# Mutating a minibinder against bacterial ferritin

Target, bacterial ferritin: MLKPEMIAKLNEQITAEMYASNLYLQMSAWCEEQGLSGAAAFFRQHVPEELSHRDKFIDYLIECDAPVTVGAVAAPPTEFKNLVDMINKAFEHELKVTALINAMAEMALDFKDFNTFNMLQFFIAEQREEEVLFRGILDQVKLVAFKGETGEAMYLINQYLQRLATTHSH

Starting binder: QTLLDRLFDFQEDMQAAKRNKDGPGEKAAVESLKEQISRLFAEAEGSPDAPFYKIILNRLDEMLEELDQ

The two are predicted to dock like this:
């Protein structure tokens, strides 16, 4: 039997995952407008991944005989300075999601809700992988001295992201 | 092996070394990429690609200095 406060946090996370999906969709659309098809593909593959995370929280609530509440989802930002700015914003967003997951895991332990704590371990591992992924991308941005300008560095990072899209999303 | 291939290999080696807290492994990965890019730079002498390889080499030298601290 889930505590009401845990039910509320799990439902808030459903909304957060839907926001993440919309954020990556907007980022992908922006990249397409810039002719950065590799970056677009990289961000686009995150859209179904975030929706699968949403579905895991929904399925868990149903399994626990708890109500699912689908809340209003805020619009993501539509303007980005350049691809470097976008990558940093995506990384900052992942850090916020990690904080949300960690806070829920702490709450689960405080309540001795070991089933919820166990379910959250999947997301803790997923967030670690996403943080490593984005740190790795930012390391490459720094290695090739990419500052967001059009040129060899931008197109190399675009190709790098395209390859991540074809090898990572599975 | 393309420049893109070399960057992916480098990133994989760096992430593995960091995961294992393997400082010598980090340095070895940077030195290996530096050797590879140095050959590309020499082969690209006089071409439009040479300045870009030089930018990467300069960054790799900075990384080696950072790792020695």
């Amino acid at each position: 039997m889930l505590k009401p406060e845990m039910i509320a946090k799990l439902n808030e996370q459903i909304t957060a995952e839907m926001y993440a999906s919309n954020l990556y969709l907007q980022m992908s659309a922006w990249c397409e407008e810039q002719g950065l098809s590799g970056a677009a593909a990289f961000f686009r593959q995150h859209v179904p991944e975030e929706l699968s995370h949403r579905d895991k929280f929904i399925d868990y609530l149903i399994e626990c005989d708890a109500p699912v509440t689908v809340g209003a989802v805020a619009a993501p930002p539509t303007e980005f300075k350049n691809l470097v700015d976008m990558i940093n914003k995506a990384f900052e967003h992942e850090l916020k999601v990690t904080a949300l997951i960690n806070a829920m895991a702490e709450m689960a332990l405080d309540f001795k809700d070991f089933n919820t704590f166990n379910m959250l371990q999947f997301f803790i591992a997923e967030q670690r992988e996403e943080e490593v992924l984005f740190r790795g991308i930012l390391d490459q941005v720094k290695l090739v001295a990419f500052k967001g300008e059009t040129g060899e560095a931008m197109y190399l990072i675009n190709q790098y992201l395209q390859r991540l899209a074809t090898t990572h999303s599975h | 092996q393309t420049l893109l291939d070399r960057l992916f290999d480098f990133q994989e080696d760096m992430q593995a070394a960091k995961r294992n807290k393997d400082g010598p492994g980090e340095k070895a990965a940077v030195e290996s990429l530096k050797e590879q890019i140095s050959r590309l730079f020499a082969e690209a002498e006089g071409s439009p690609d040479a300045p870009f390889y030089k930018i990467i080499l300069n960054r790799l030298d900075e990384m080696l200095e950072e790792l020695d601290q």

All structures and binding effects here were computed by a model, and none was measured.

## Design 1

The starting binder was the first reference, meaning the best design so far, and it received Asp5→Glu, Leu7→Gln, Phe8→Leu and Phe10→Leu. On its first helix, Asp5 had formed a salt bridge with target Arg163 (residues numbered above 100 are always the target's, the rest the binder's). Leu7 had rested on Leu156, Phe8 on Tyr160, Arg163 and Leu164, and Phe10 on Leu143.

The takeaway was that predicted binding deteriorated sharply. No reliable bound arrangement emerged. Shrinking two aromatics and making a leucine polar plausibly removed too much hydrophobic surface, though no single mutation could be blamed.

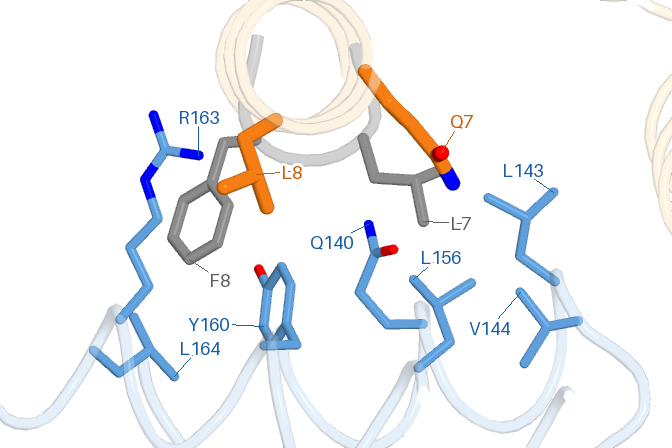
Leu7→Gln and Phe8→Leu are laid onto the earlier pose, with old side chains gray, new ones orange and target residues, including Leu156, Tyr160 and Arg163, blue. Only one of the repeated predictions is pictured each time, with dashes for its possible hydrogen bonds; the text goes by what most predictions agree on, which may be fewer bonds.

## Design 2

Leu4→Gly came with Lys18→Arg. Leu4 had lain against target Leu156, Gln159, Tyr160 and Arg163, while Lys18 had paired with Asp139.

Predicted affinity after these mutations stood above that of the reference, and both were carried forward. Gly4 only grazed the target, and Arg18 kept the salt bridge. The Leu7 backbone gained a hydrogen bond to Gln140, and Gln11 settled against Gln140 and Tyr160, although Phe8 lost Leu164. Removing bulk may have let the helix sit closer, but the arginine could also have contributed.

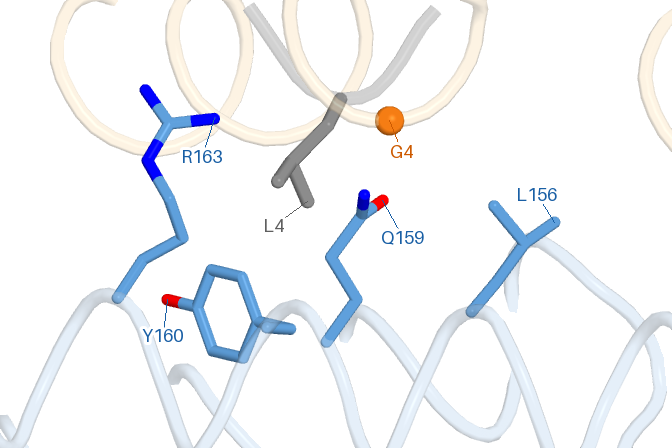
Leu4→Gly is shown with target Leu156, Gln159, Tyr160 and Arg163.

## Design 3

Ile55→Met changed a third-helix residue that had only brushed target Leu143, Val144 and Ala145.

Introduced into the reference, it produced a loss in predicted binding. Met55 made fuller contact with Ala145, in a target loop. That contact perhaps did not repay the cost of ordering a longer, more flexible side chain.

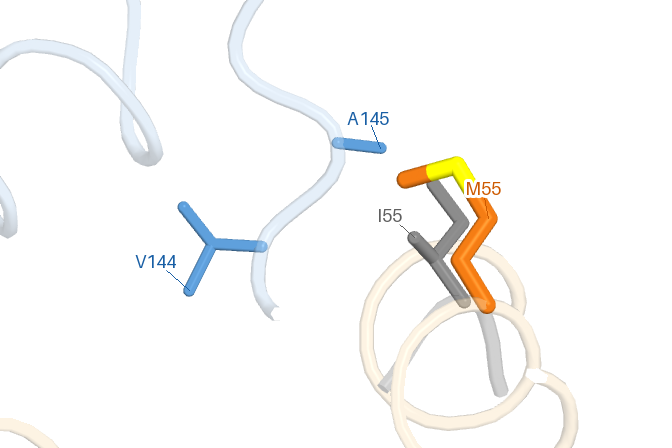
Ile55→Met appears beside target Val144 and Ala145.

## Design 4

Arg59→Lys also fell on the third helix. Arg59 had leaned on target Lys142 and Leu143, with its positive charge close to that of Lys142.

Owing to this mutation, the modelled complex weakened greatly. Lys59 still met Leu143 but no longer lay against Lys142. Arginine's broad, flat end may have supplied packing that offset its awkward charge, and that lysine could not reproduce.

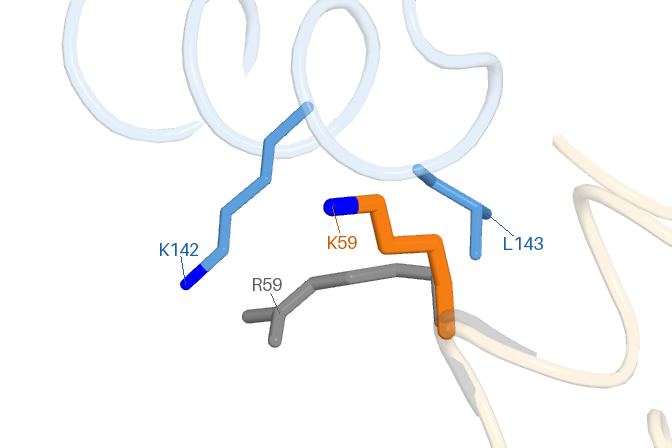
Arg59→Lys is drawn with target Lys142 and Leu143.

## Design 5

This design combined Leu3→Trp, Asp5→Thr, Phe8→Tyr and Asp49→Ala. Leu3 had touched target Leu156, Asp5 had paired with Arg163, Phe8 had covered Tyr160 and Arg163, and Asp49 had sat near the similarly charged Glu152.

The computed binding outlook was strongly negative. Trp3 gained a backbone hydrogen bond to Gln159, Tyr8 reached Leu164 and Thr167, and Ala49 removed the like-charge pairing. However, the Arg163 salt bridge disappeared, as did Leu7's hydrogen bond to Gln140 and some third-helix packing on Lys142 and Val144. Those losses presumably outweighed the gains.

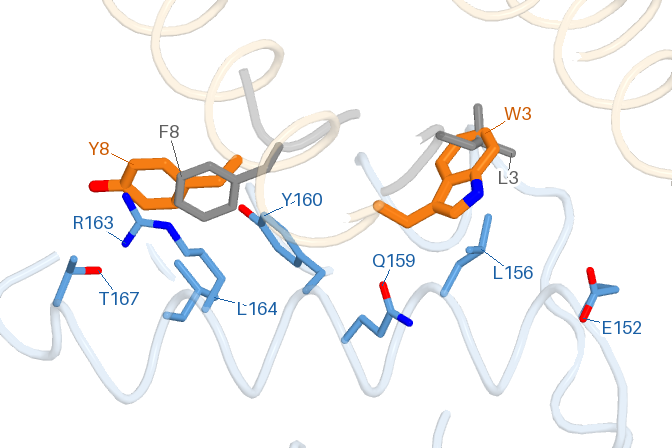
Phe8→Tyr and Leu3→Trp are shown with target residues including Leu156, Gln159, Tyr160 and Thr167.

## Design 6

Gln11→Phe was paired with Arg59→Glu. Gln11 had fitted against target Gly136, Gln140 and Tyr160 and hydrogen-bonded to Gln140. Arg59 had contacted Lys142 and Leu143.

Placed in the reference, the pair shifted predicted binding very unfavorably. Phe11 spread across Asp139, Gln140, Leu143 and Tyr160 without a hydrogen bond, while Glu59 kept arginine's neighbors. Since glutamate should suit a nearby lysine, covering polar target groups with a phenyl ring seemed the likelier problem, though it was not tested alone.

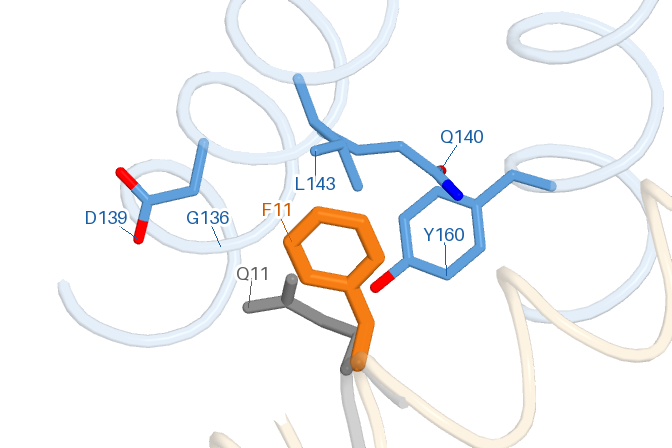
Gln11→Phe appears with target Gly136, Asp139, Gln140, Leu143 and Tyr160.

## Design 7

Leu7→Lys replaced the first-helix residue whose backbone had hydrogen-bonded to target Gln140.

The upshot was that predicted binding deteriorated severely, and the binder could not be placed with confidence. Lysine has the same backbone groups, so the likely trouble was burying its charge near hydrophobic target residues such as Leu156.

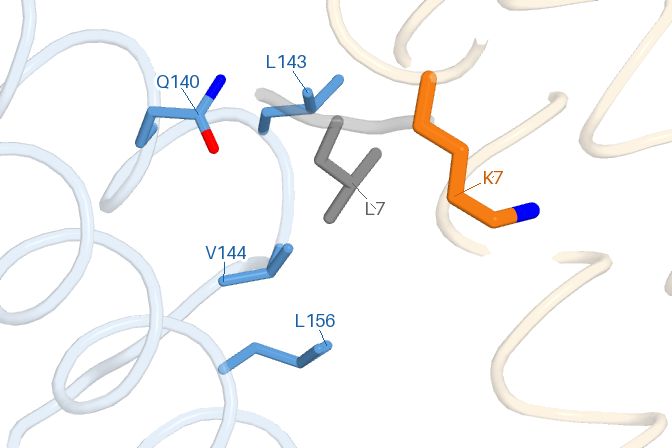
Leu7→Lys is laid onto the earlier pose beside target Gln140, Leu143, Val144 and Leu156.

## Design 8

Gln1→Met, Gln11→Ile, Arg18→Lys and Arg59→Asn went in together. Gln1, in a loop, had made no lasting contact. Gln11 had hydrogen-bonded to target Gln140, Arg18 had paired with Asp139, and Arg59 had rested on Lys142 and Leu143.

Computed affinity afterward stood below that of the reference. Met1 stayed free, Lys18 kept the salt bridge, and Asn59 hydrogen-bonded to the backbone of Lys142 and Leu143. Ile11 touched Gly136, Asp139 and Gln140 but lost the hydrogen bond, one possible cause of the decline.

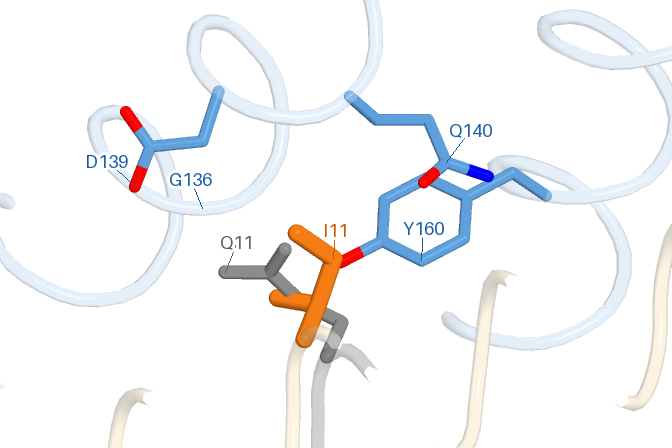
Gln11→Ile is shown with target Gly136, Asp139, Gln140 and Tyr160.

## Design 9

Arg59→Asn was made alone, replacing the arginine that had lain against target Leu143 and the positively charged Lys142.

Introduced into the reference, it produced a gain in predicted binding and was kept. Asn59 hydrogen-bonded to the backbone of both residues and stayed against Leu143. A short, neutral amide probably suited this end of the target helix, satisfying backbone groups without charge repulsion. This suggested that design 8's loss came from among its other mutations.

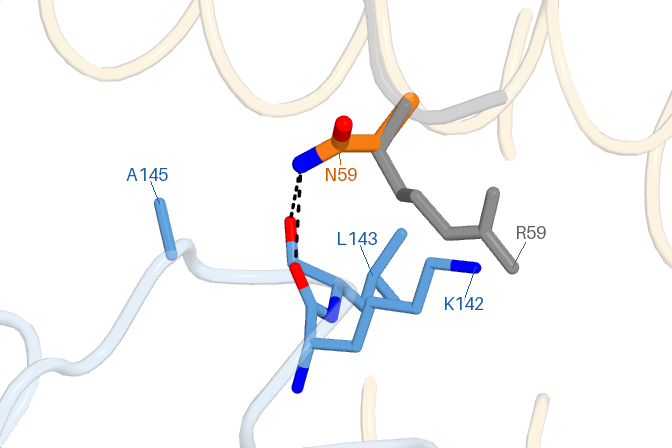
Arg59→Asn appears with target Lys142, Leu143 and Ala145.

## Design 10

Gln11→Thr came with Ser32→Asp. Gln11 had contacted target Gly136, Gln140 and Tyr160, whereas Ser32, on the second helix, had no regular target partner.

The modelled outlook for binding was very poor. Thr11 retained a hydrogen bond to Gln140 but no longer nestled against it, and Asp32 stayed off the interface. Glutamine's reach may therefore matter along with its polarity, although aspartate could also have destabilized its own helix.

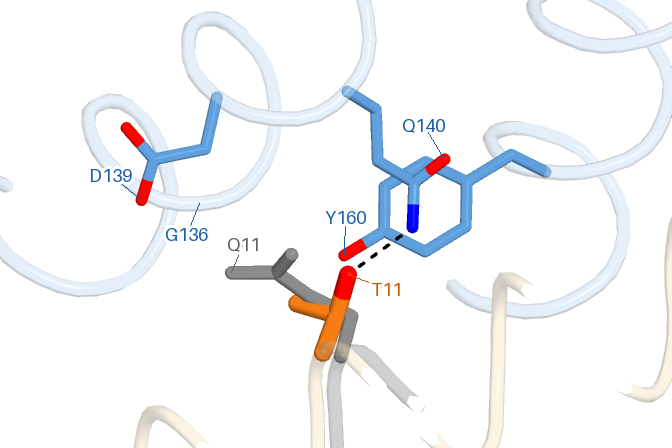
Gln11→Thr is drawn with target Gly136, Asp139, Gln140 and Tyr160.

## Design 11

The mutations were Leu7→Phe, Leu33→Ile, Phe52→Ile and Ile56→Ser. Leu7 had engaged target Gln140 and Leu156, and Leu33 had skimmed Leu143. Phe52 had covered Val144, Glu152, Ala153 and Leu156, with Ile56 against Leu143 and Val144.

Owing to this set, the predicted complex weakened drastically, leaving no trustworthy pose to inspect. Crowding at position 7 and lost hydrophobic packing at position 56 were both plausible causes.

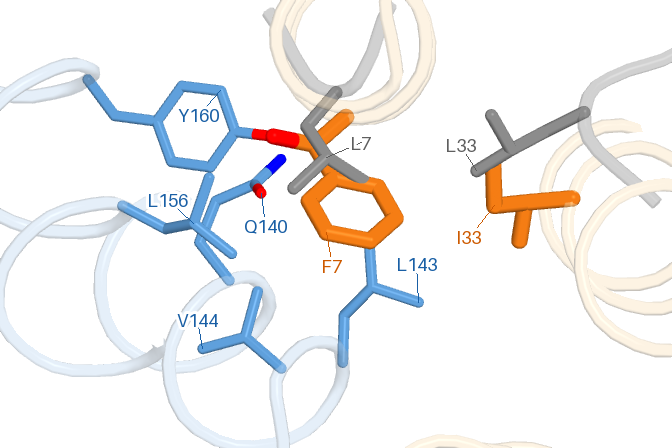
Leu7→Phe and Leu33→Ile are shown with target Gln140, Leu143, Val144, Leu156 and Tyr160.

## Design 12

This design carried Glu12→Gln, Asp49→Ser, Phe52→Leu and Ile55→Thr. In the current reference, Glu12 and Asp49 had made no persistent target contact. Phe52 had spanned Val144, Glu152, Ala153 and Leu156, and Ile55 had grazed Ala145.

Together, the mutations shifted predicted binding favorably, and this design became the reference. Ser49 hydrogen-bonded to Glu152, the only residue Leu52 still rested on. Gln12 and Thr55 made glancing contacts. Elsewhere, Phe8 regained Leu164 and Gln11 added a hydrogen bond to Asp139. A neutral hydrogen-bond donor probably suited Glu152 better than an acid, and smaller side chains may have eased the fit, but the contributions were not separated.

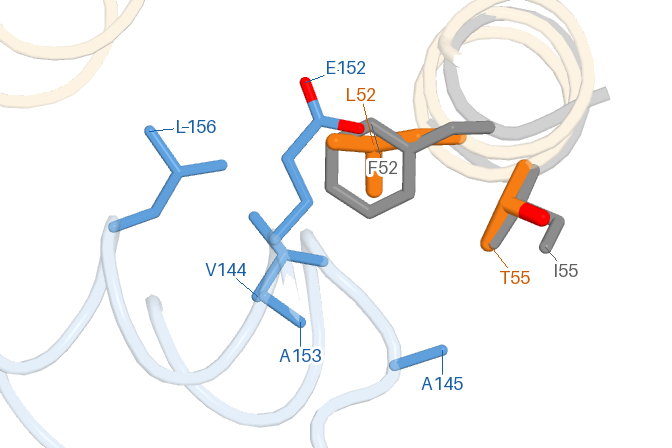
Phe52→Leu and Ile55→Thr appear with target Val144, Ala145, Glu152, Ala153 and Leu156.

## Design 13

Leu3→Trp and Phe10→Tyr enlarged two first-helix residues that had touched target Leu156 and Leu143, respectively.

The bottom line was that computed binding deteriorated. Both kept their partners, and Trp3 added a backbone hydrogen bond to Gln159. Leu7, however, traded its Gln140 hydrogen bond and Leu156 contact for packing on Gln140 and Tyr160, and Gln11 lost its bond to Asp139. The extra bulk may have nudged the helix out of position.

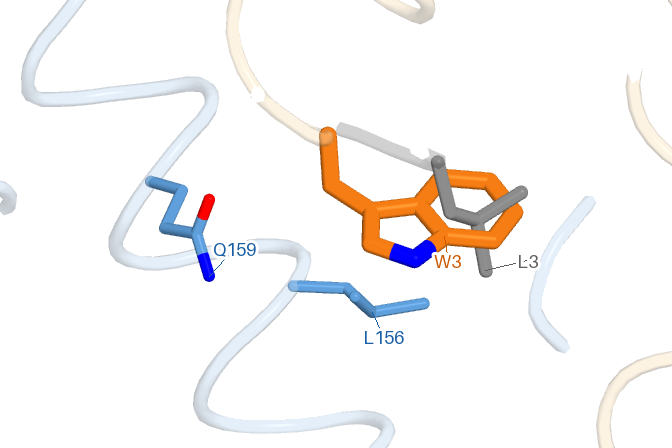
Leu3→Trp is shown beside target Leu156 and Gln159.

## Design 14

Phe8→Leu was combined with Ser49→Asn. Phe8 had lain across target Tyr160, Arg163 and Leu164, and Ser49 had hydrogen-bonded to Glu152.

Predicted affinity then stood far below that of the reference. Leu8 fell short of Leu164, Asn49 scarcely met Glu152, and Leu7's bond to Gln140 vanished. Both contacting helices apparently lost some grip, so either mutation could have been responsible.

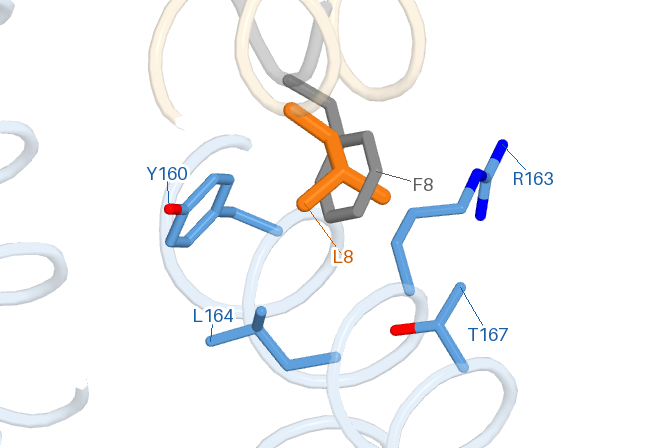
Phe8→Leu is drawn with target Tyr160, Arg163, Leu164 and Thr167.

## Design 15

Ile56→Val and Leu60→Lys altered successive turns of the third helix. Both original residues had pressed against target Leu143, and Ile56 also against Val144.

Introduced into the reference, they produced a large loss in modelled binding, with no dependable bound structure. Trimming one hydrophobic side chain and charging the other probably disrupted the nonpolar cover around Leu143.

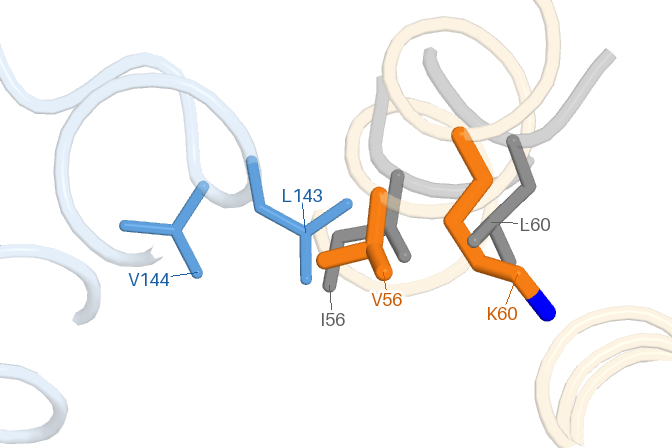
Ile56→Val and Leu60→Lys appear with target Leu143 and Val144.

## Design 16

Phe8→Tyr came with Gln11→Ser. Phe8 had contacted target Tyr160, Arg163 and Leu164, while Gln11 had touched Gly136 and Tyr160 and hydrogen-bonded to Asp139 and Gln140.

Owing to these mutations, the computed complex weakened greatly. Tyr8 hydrogen-bonded to Thr167 but left Leu164, and Ser11 bonded to Tyr160 in place of Asp139 and Gln140. Binder Arg19 gained bonds to Arg128 and Glu129, while Gln15 lost its bond to the Val132 backbone and Ser49 its bond to Glu152. Such scattered changes suggested that the binder had shifted into a poorer fit.

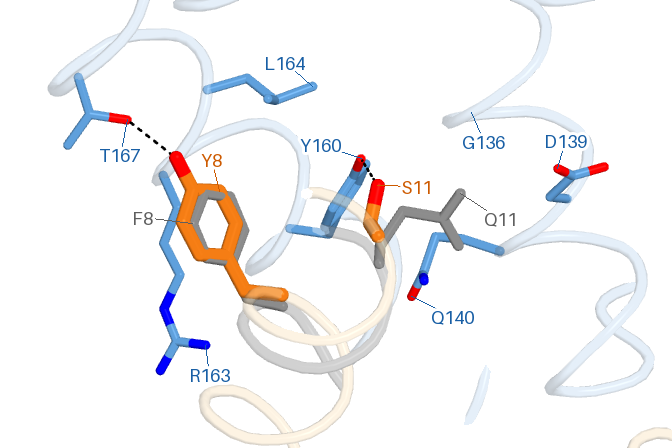
Gln11→Ser and Phe8→Tyr are shown with target residues including Asp139, Gln140, Tyr160 and Thr167.

## Design 17

Gln11→Thr, Ala16→Glu, Ser49→Ala and Met63→Ile were made together. Gln11 had hydrogen-bonded to target Asp139 and Gln140, and Ser49 to Glu152. Ala16 and Met63 had lacked stable target contacts.

The predicted binding outlook was negative. Thr11 kept the bond to Gln140 but not to Asp139, Ala49 could not bond to Glu152, and the other two stayed off the interface. The missing hydrogen bonds probably mattered, but the contacts did not explain why the drop was milder than in design 10, which also contained Thr11.

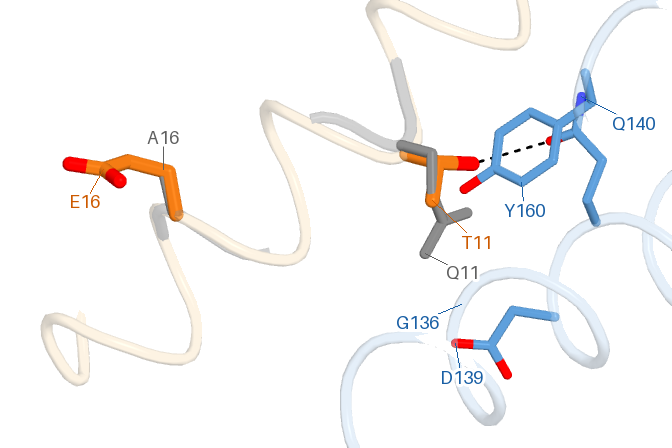
Gln11→Thr and Ala16→Glu appear with target Gly136, Asp139, Gln140 and Tyr160.

## Design 18

Gln11→Ile was paired with Phe41→Lys. Gln11 had linked to target Asp139 and Gln140 through hydrogen bonds, while second-helix Phe41 had no consistent target contact.

Placed in the reference, the pair shifted expected binding very unfavorably. Ile11 touched Gly136, Asp139, Gln140, Leu143 and Tyr160 but hydrogen-bonded to none. Leu7 lost its hold on Gln140 and Leu156, and Phe10 left Leu143, although binder Asp9 gained a salt bridge with Arg163. Nonpolar contact again seemed a poor substitute for the amide, though Lys41 might also have disturbed the binder's fold.

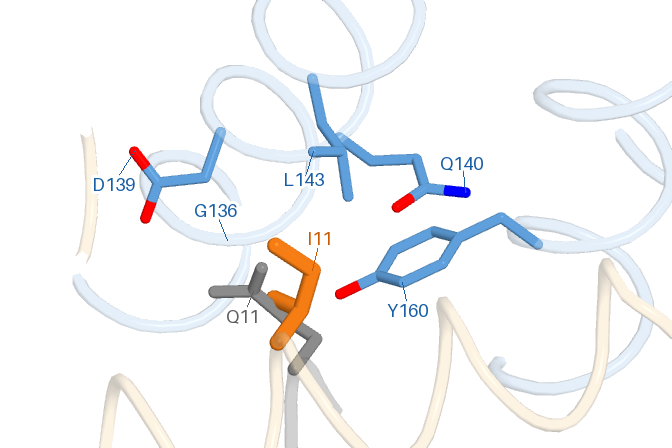
Gln11→Ile is drawn with target Gly136, Asp139, Gln140, Leu143 and Tyr160.

## The resulting binder

Design 12 was the best overall: QTLGDRLFDFQQDMQAARRNKDGPGEKAAVESLKEQISRLFAEAEGSPSAPLYKTILNNLDEMLEELDQ

It carried Leu4→Gly, Glu12→Gln, Lys18→Arg, Asp49→Ser, Phe52→Leu, Ile55→Thr and Arg59→Asn. Its predicted binding was far better than the starting binder's, and its interface was modelled with confidence.

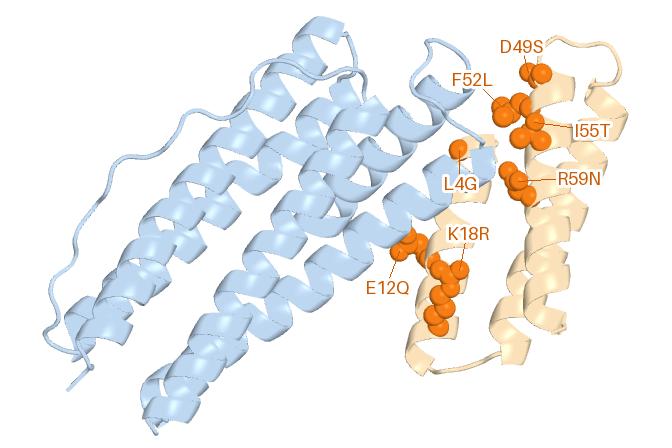
The whole final complex is shown with the target pale blue, the binder pale orange and side chains that differ from the start as orange spheres.

## What this target wants from a binder

The predictions favor hydrophobic cover for target Leu143, Val144 and Leu156, supplied by binder Leu3, Leu7, Phe10, Ile56 and Leu60, with Phe8 lying across target Tyr160, Arg163 and Leu164.

Around that core, they favor polar side chains of the right length. Binder Gln11 bonded to target Asp139 and Gln140, and every design replacing it fared worse, although each carried other mutations too. Asn59, bonding to the backbone of target Lys142 and Leu143, was the only gain isolated to one mutation. The favored design also paired binder Ser49 with target Glu152, Gln15 with the Val132 backbone, Asp5 with Arg163 and Arg18 with Asp139. Smaller residues at binder positions 4, 52 and 55 accompanied predicted gains, but only in combinations.

The predictions argue most directly against lysine at binder positions 7 and 59. With less certainty, they disfavor a charge at 60, a smaller residue at 56, tryptophan at 3, and leucine or tyrosine at 8. Extra contact alone was not enough, as Met55 showed, and new contacts that came at the expense of the hydrogen bonds to target Gln140 repeatedly went with weaker predicted binding.